The target is a DUF503 domain-containing protein from Armatimonadota.

Target sequence: MHIGTLTIVLYLHDTESLKDKRQIIKSLIETTRNKFNISIAEIDDLDKWRKATLGVACVANEVAHVNRVLDKVLDVIESNPAVDVGEVALEML

Starting nanobody (VHH), numbered sequentially along the chain: EVQLVESGGGLVQPGGSLRLSCAASGRPLFKNAMAWYRQAPGKGRELVAGILNSGGTNYADSVKGRFTISRDNAKNTLYLQMNSLRPEDTAVYYCVAGRYLYMDLEIDPDGPGTYWGQGTLVTVSS

The predicted pose of the binder on its target:
């Protein structure tokens, strides 16, 4: 059993409220979760309206598969025009 | 796919200076953490300097105060300014890009999402 995680810092430059940020982040999370067999949630910066930190987890029987899925998850998040991706941390548990 | 090409290596006398360049293609440099590694003959690869996506830098103790890492995002180019060169700085220098940071906020040289250039030789000798 192999478990990989991403911690992804996101910046939102055009939000004017926490409600605006939460709608964007909720949509991003739902869209990403629908495309991949992963767990994804906002895990930090919950009270900030121009920043969010997401956590992603993937479990598989091969490390290479976990890496490929997380790579594609990051590609999808990076393509979303509502957010700018900052630092991304990867950990294999 | 990221492709990295180093240049600027050569022969220099002790106390001299060189500036290494790394041209990147495929992805913009600012979407990666970047680093310079070096490998002396018969030794392992070692981190020389790193620069985070956010612009934060770190240096090996052996090069602090002498070497400066920088990047030009418009030219998609990473630099290493090397001053006060010593014979022990002789090595092949590699440009390295990492899509991911690991627990110590550094690129894992053997990890997924890590790309290496072909290297450029720096020789410091009188």
């Amino acid at each position: 059993m192999h478990i990989g995680t991403l911690t992804i810092v996101l910046y939102l430059h055009d939000t004017e409220s926490l409600k605006d940020k939460r709608q964007i982040i909720k949509s991003l999370i739902e869209t990403t979760r629908n495309k991949f067999n992963i767990s994804i949630a906002e895990i930090d910066d919950l009270d900030k309206w121009r920043k969010a930190t997401l956590g992603v987890a993937c479990v598989a029987n091969e490390v290479a598969h976990v890496n490929r899925v997380l790579d594609k998850v990051l590609d999808v998040i990076e393509s979303n025009p509502a957010v700018d991706v900052g630092e991304v941390a990867l950990e294999m548990l | 796919e990221v492709q990295l090409v180093e240049s600027g290596g050569g022969l220099v006398q002790p106390g001299g200076s060189l500036r290494l360049s790394c041209a990147a293609s495929g992805r913009p440099l600012f979407k990666n953490a970047m680093a310079w590694y070096r490998q002396a003959p018969g030794k392992g690869r070692e981190l020389v300097a790193g620069i985070l996506n956010s612009g934060g830098t770190n240096y090996a103790d052996s090069v602090k105060g002498r070497f400066t890492i920088s990047r030009d995002n418009a030219k998609n180019t990473l630099y290493l300014q090397m001053n006060s060169l010593r014979p022990e700085d002789t090595a092949v220098y590699y440009c390295v890009a990492g899509r991911y940071l690991y627990m110590d906020l550094e690129i894992d040289p053997d990890g997924p999402g890590t790309y290496w250039g072909q290297g450029t030789l720096v020789t410091v000798s009188s």

All structures and binding effects described here come from computational prediction, and none has been measured.

## Round 1: N to H at position 53

The starting nanobody is the first reference, the design a substitution has to beat. It has no reliable placement on the target, so its N53, in CDR2, has no assignable partners. The thing to know about N to H at position 53 is that it is predicted to leave the interaction about where it was. With histidine the placement is still uncertain, and the reference keeps N53.

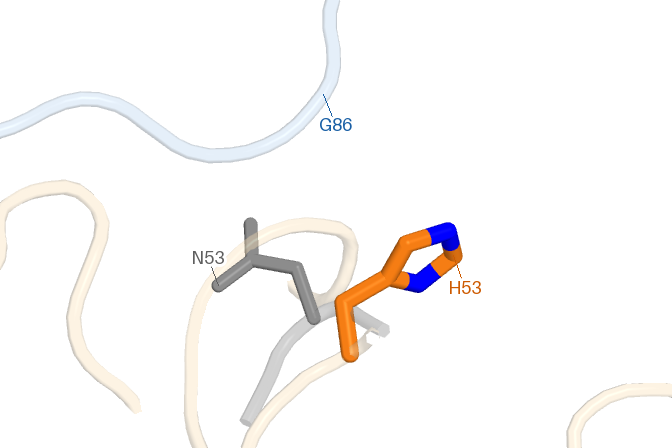
N to H at binder position 53 near target G86, with the old side chain in gray, the new one in orange and the target in blue. Only one of the repeated predictions is pictured each time, with dashes for its possible hydrogen bonds; some don't hold up in repeat predictions, and the text doesn't count them.

## Round 2: L to W at position 101

Binder L101 lies in CDR3, and its contacts in the reference are likewise unknown. L to W at position 101 weakens predicted binding. The variant does not settle on the target either, so there are no contacts to explain the cost of the larger, aromatic side chain. L101 stays.

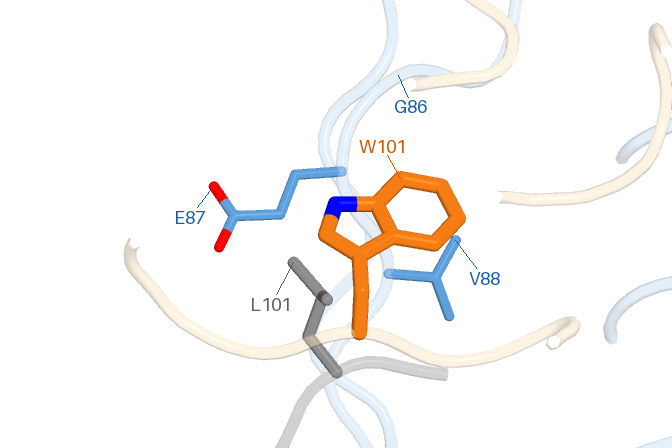
L to W at binder position 101, with target G86, E87 and V88.

## Round 3: Y to H at position 100

Next door in CDR3, binder Y100, also without defined partners, gives way to a smaller, more polar ring. The predicted consequence of Y to H at position 100 is weakened binding. No dependable model of the complex emerges to show why, and the substitution is dropped.

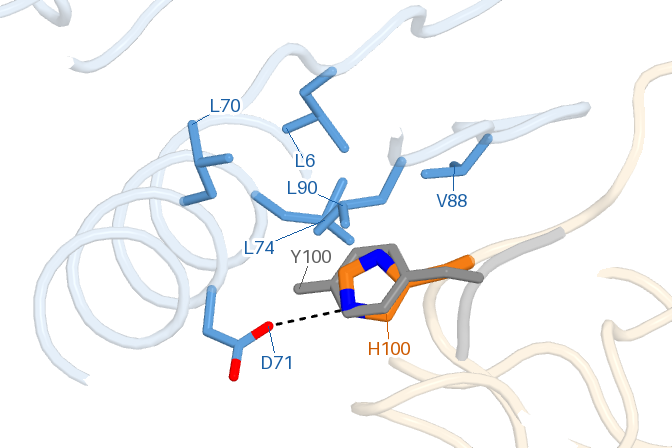
Y to H at binder position 100, with target L6, L70, D71, L74, V88 and L90.

## Round 4: Y to E at position 100

The same tyrosine is now exchanged for a flexible, negatively charged side chain. Against this target, Y to E at position 100 is computed to be unfavorable. The binding geometry remains unresolved, though the losses with both histidine and glutamate suggest that tyrosine supplies something neither can. The reference is unchanged.

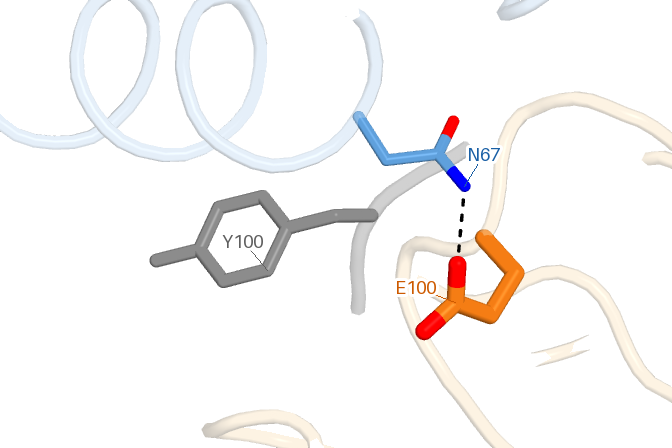
Y to E at binder position 100, with the old binder laid onto the new pose and target N67 drawn.

## Round 5: N to R at position 53

Binder N53, with no established contacts, is replaced by a long, positively charged residue. The thing to know about N to R at position 53 is that it greatly strengthens the predicted interaction.

The nanobody now takes up a well-defined position. Its R53 forms a salt bridge with E78 on a target helix, lies against V85 and G86 on a target strand, and makes a backbone hydrogen bond to target E87. Arginine probably helps by combining the reach and charge to engage helix and strand together, which asparagine and the mostly neutral histidine lack. This variant becomes the reference.

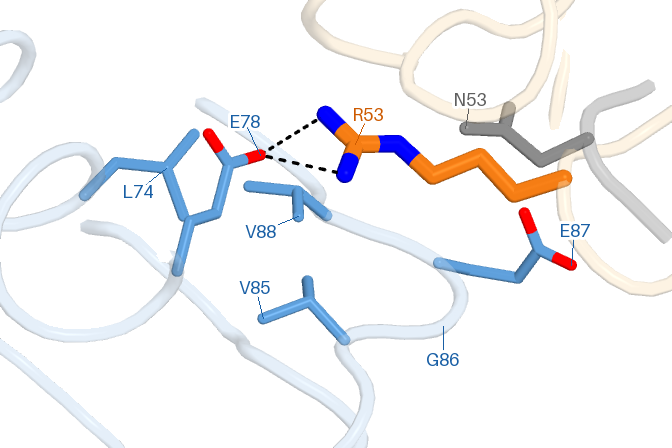
N to R at binder position 53, with target L74, E78, V85, G86, E87 and V88.

## Round 6: L to H at position 101

In the new reference, binder L101 rests against target E87, and its backbone hydrogen-bonds to the backbones of target V88 and L90. L to H at position 101 sharply weakens predicted binding. The nanobody can no longer be placed with any certainty. Histidine has the same backbone groups as leucine, so the likely problem is a side chain that disturbs their alignment with the target strand. L101 is kept.

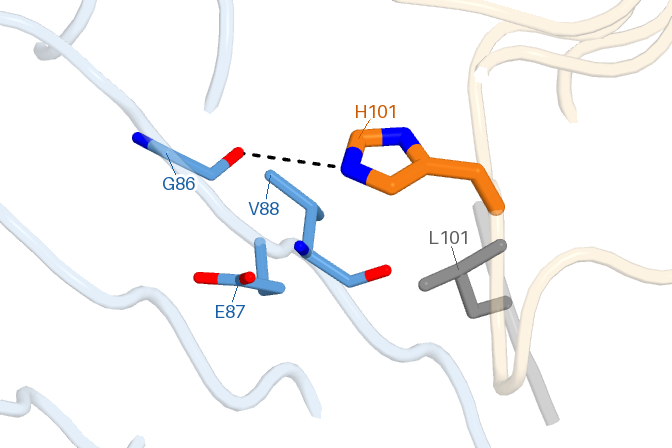
L to H at binder position 101, with target G86, E87 and V88.

## Round 7: L to I at position 52

Binder L52, in CDR2, also leans on target E87. The modelled consequence of L to I at position 52 is weakened binding. I52 still touches E87, so the contacts do not explain the loss. Isoleucine branches closer to the backbone than leucine and may fit the loop less comfortably. The reference retains L52.

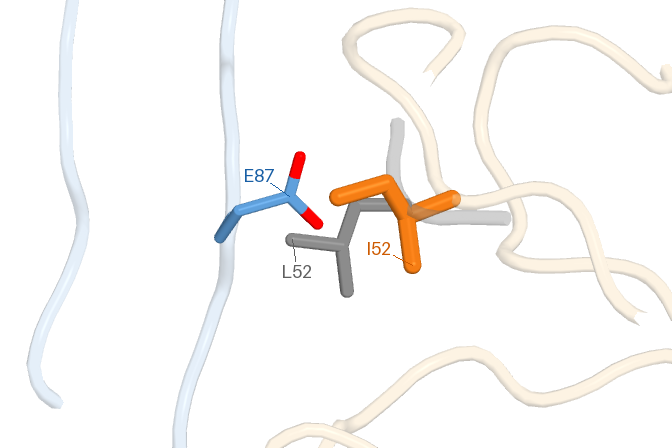
L to I at binder position 52, with target E87.

## Round 8: E to T at position 106

Binder E106, in CDR3, has no lasting contact with the target. For predicted binding, E to T at position 106 is strongly favorable.

T106 makes no lasting contact either, but its neighbor L105 now sits against target E87. The effect therefore seems indirect. Threonine may change the shape the loop prefers, and removing a negative charge may ease the approach to a target surface that carries D71, D75, E78 and E87. T106 joins R53 in the reference.

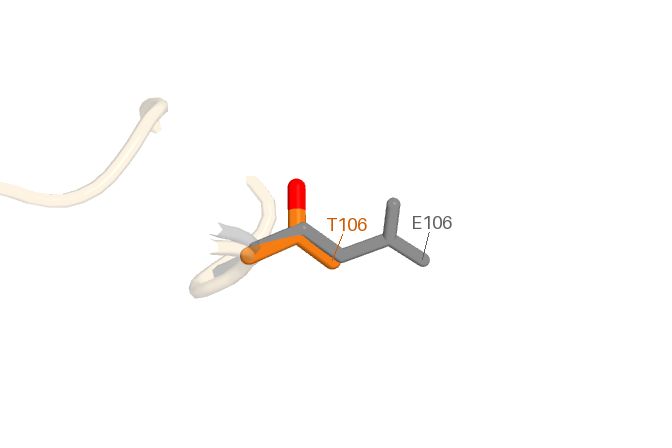
E to T at binder position 106, with no target residue close enough to be drawn.

## Round 9: L to F at position 101

Binder L101 still touches target E87 and pairs through its backbone with target V88 and L90. The thing to know about L to F at position 101 is that it is expected to weaken the interaction severely. The defined binding geometry disappears. Phenylalanine is hydrophobic like leucine, so polarity alone cannot account for the losses here. Tryptophan, histidine and phenylalanine all carry rigid, flat rings, which points to a mismatch of shape. The substitution is discarded.

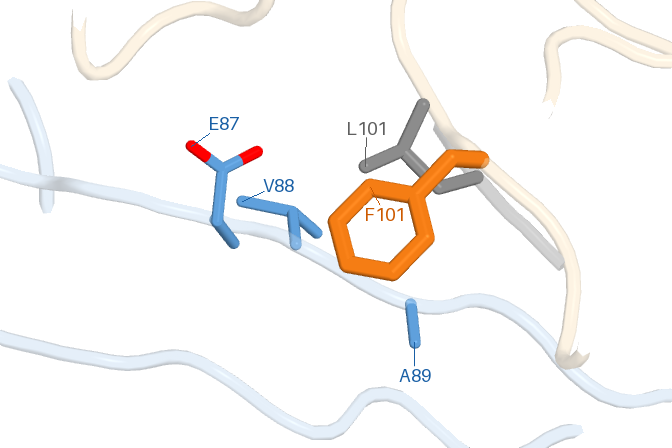
L to F at binder position 101, with target E87, V88 and A89.

## Round 10: R to K at position 99

Binder R99, in CDR3, faces the target helix. There it forms salt bridges with D71, D75 and E78, hydrogen-bonds to the backbone of D71 and lies along L74. R to K at position 99 greatly weakens predicted binding.

K99 keeps the salt bridges to D71 and D75 and the contact with L74, but loses E78 and the backbone hydrogen bond. Binder L101 also slips away from target E87. Since the charge is unchanged, the likely difference is arginine's broad guanidinium group, which can span more partners than lysine's compact amine. R99 stays.

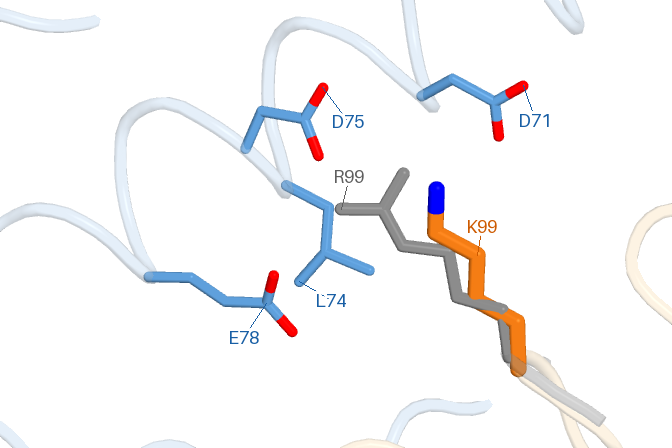
R to K at binder position 99, with target D71, L74, D75 and E78.

## Round 11: Y to F at position 100

In the current reference, binder Y100 nestles among target L6, L74, V88 and L90, and both touches and hydrogen-bonds to target D71. The predicted consequence of Y to F at position 100 is weakened binding. F100 meets the same residues but has no hydroxyl to offer D71. This comparison suggests that the hydrogen bond adds to what the ring gains from its hydrophobic surroundings. The reference keeps Y100.

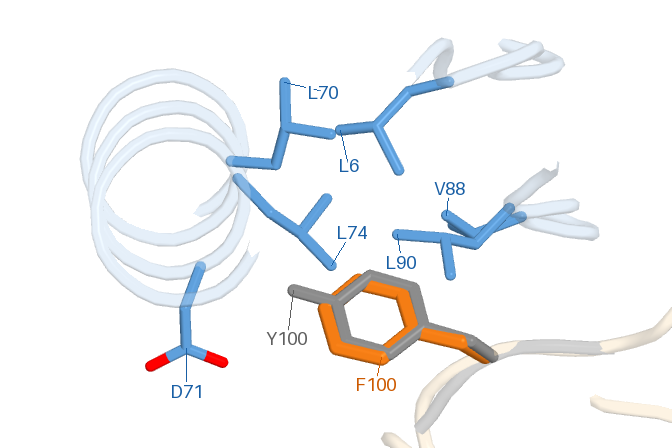
Y to F at binder position 100, with target L6, L70, D71, L74, V88 and L90.

## Round 12: L to F at position 52

Binder L52, whose target partner is E87, is exchanged for a bulkier residue. L to F at position 52 is computed to be strongly unfavorable. F52 still reaches E87, but binder R53 loses its backbone hydrogen bond to that residue, and binder L105 loses touch with it too. The ring probably crowds a spot where CDR2 and CDR3 converge. Together with the isoleucine result, this implies that leucine's particular shape matters, and L52 remains.

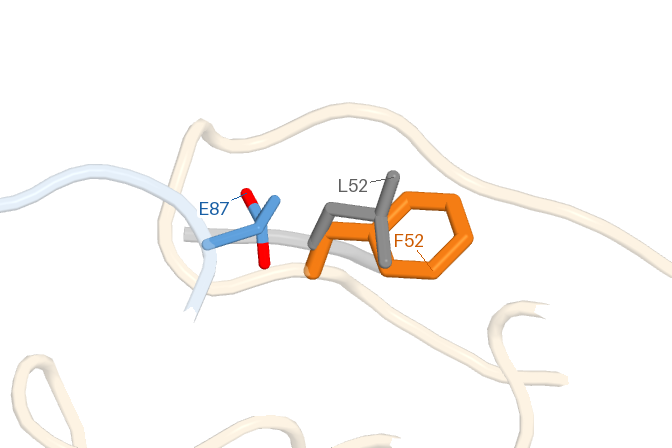
L to F at binder position 52, with target E87.

## Round 13: G to A at position 98

Binder G98 precedes R99 in CDR3 and does not consistently touch the target. The thing to know about G to A at position 98 is that it strengthens the modelled interaction.

A98 gains no steady partner, and binder L101 no longer rests on target E87, so the contacts do not account for the improvement. Alanine allows fewer backbone conformations than glycine and may steady the segment that presents R99 and Y100. A98 is carried into the reference alongside R53 and T106.

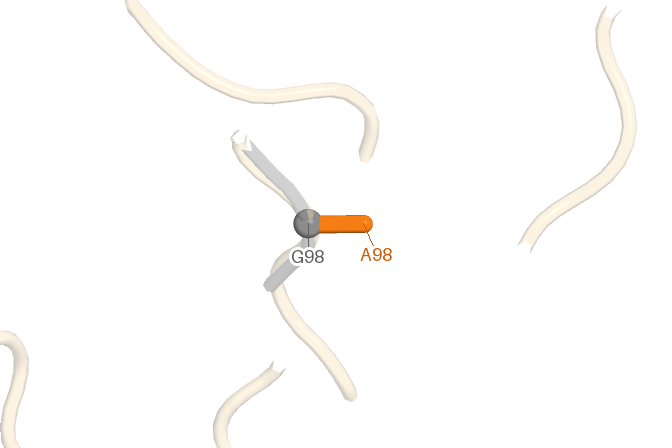
G to A at binder position 98, with no target residue near enough to be shown.

## Round 14: R to T at position 99

Binder R99 continues to engage D71, L74, D75 and E78 on the target helix. R to T at position 99 drastically weakens predicted binding, and the nanobody is left without a trustworthy placement. Short, neutral threonine cannot form salt bridges. Read with the lysine result, this suggests that the site needs both arginine's charge and its geometry. R99 is retained.

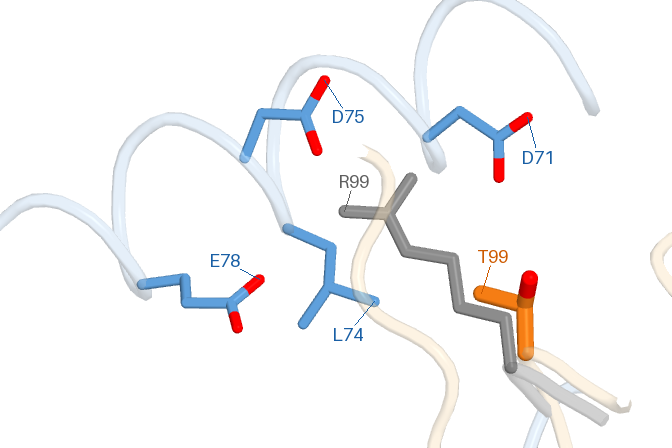
R to T at binder position 99, with target D71, L74, D75 and E78.

## Round 15: M to P at position 103

Binder M103, in CDR3, lies against the target's strand residues T7 and A89. The expected consequence of M to P at position 103 is roughly preserved binding. P103 touches target E91 instead, and the new contact may offset those it gives up. It is also possible that neither side chain contributes much. With no clear gain, the reference keeps M103.

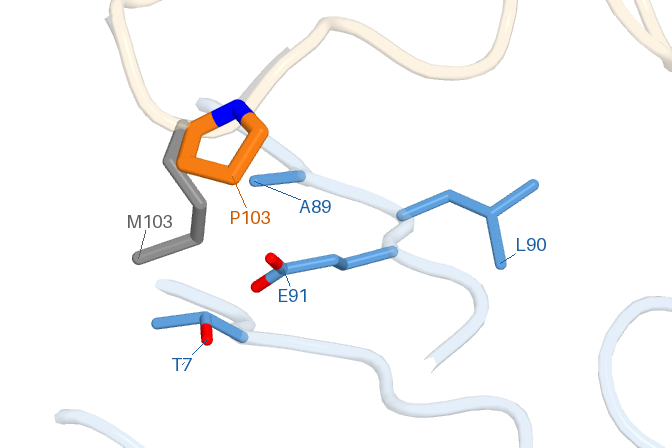
M to P at binder position 103, with target T7, A89, L90 and E91.

## Round 16: R to Y at position 53

In this reference, binder R53 forms its salt bridge with target E78, contacts target G86 and E87, and makes a backbone hydrogen bond to E87. R to Y at position 53 is predicted to be unfavorable.

Y53 settles against target Y11, V85 and G86, and binder L101 regains its contact with target E87, but the salt bridge and hydrogen bond are gone. Aromatic packing apparently does not make up for those polar interactions. R53 stays.

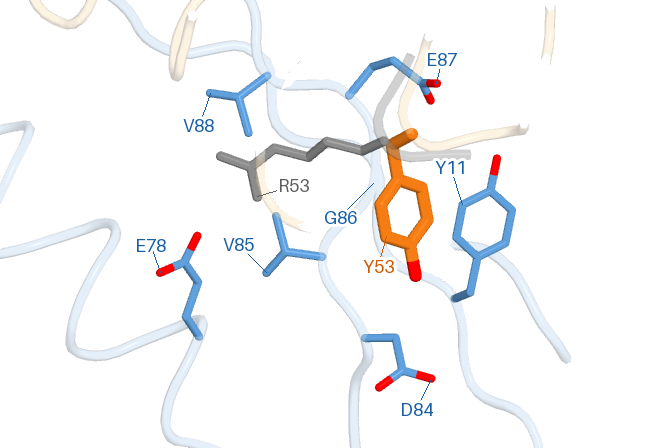
R to Y at binder position 53, with target Y11, E78 and the stretch from D84 to V88.

## The final design

The best design overall carries N to R at position 53, G to A at position 98 and E to T at position 106. It is predicted to bind far better than the starting nanobody, and its interface is modelled with confidence.

Final sequence: EVQLVESGGGLVQPGGSLRLSCAASGRPLFKNAMAWYRQAPGKGRELVAGILRSGGTNYADSVKGRFTISRDNAKNTLYLQMNSLRPEDTAVYYCVAARYLYMDLTIDPDGPGTYWGQGTLVTVSS

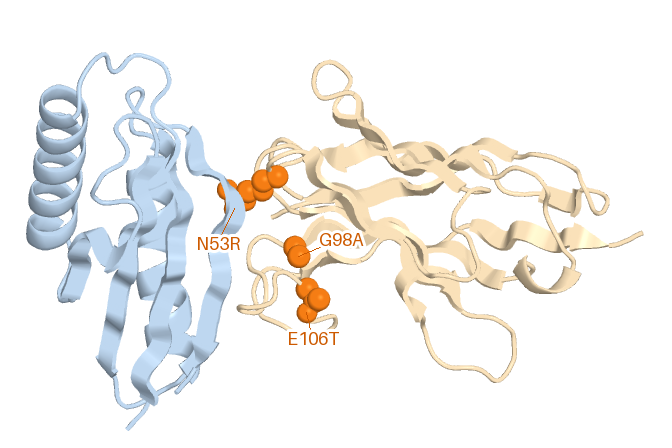
The whole final complex, with the target in pale blue, the binder in pale orange and the side chains that differ from the start as orange spheres.

## What this target wants from a binder

Along the target's acidic helix, the predictions favor arginine. Binder R99 engages D71, D75 and E78, and even lysine is a poor replacement. Binder R53 links E78 to the nearby strand and fares better than asparagine, histidine or tyrosine. R27 in CDR1 also forms salt bridges with target D75 and E78, although no round tests it.

At the hydrophobic patch of target L6, L74, V88 and L90, they favor tyrosine at binder position 100, with a ring for the patch and a hydroxyl for target D71. Along the strand, they favor leucine at binder position 101, whose backbone pairs with target V88 and L90, and at position 52, beside target E87. Binder S54 and L105 also meet E87, and binder P112 touches target N67 and L90, but their preferences are untested. Binder position 103 accepts methionine or proline.

Away from direct contact, the predictions favor alanine over glycine at binder position 98 and threonine over glutamate at 106. They argue against aromatic rings at 101, isoleucine or phenylalanine at 52, histidine, glutamate or phenylalanine at 100, and giving up the arginine at either 53 or 99.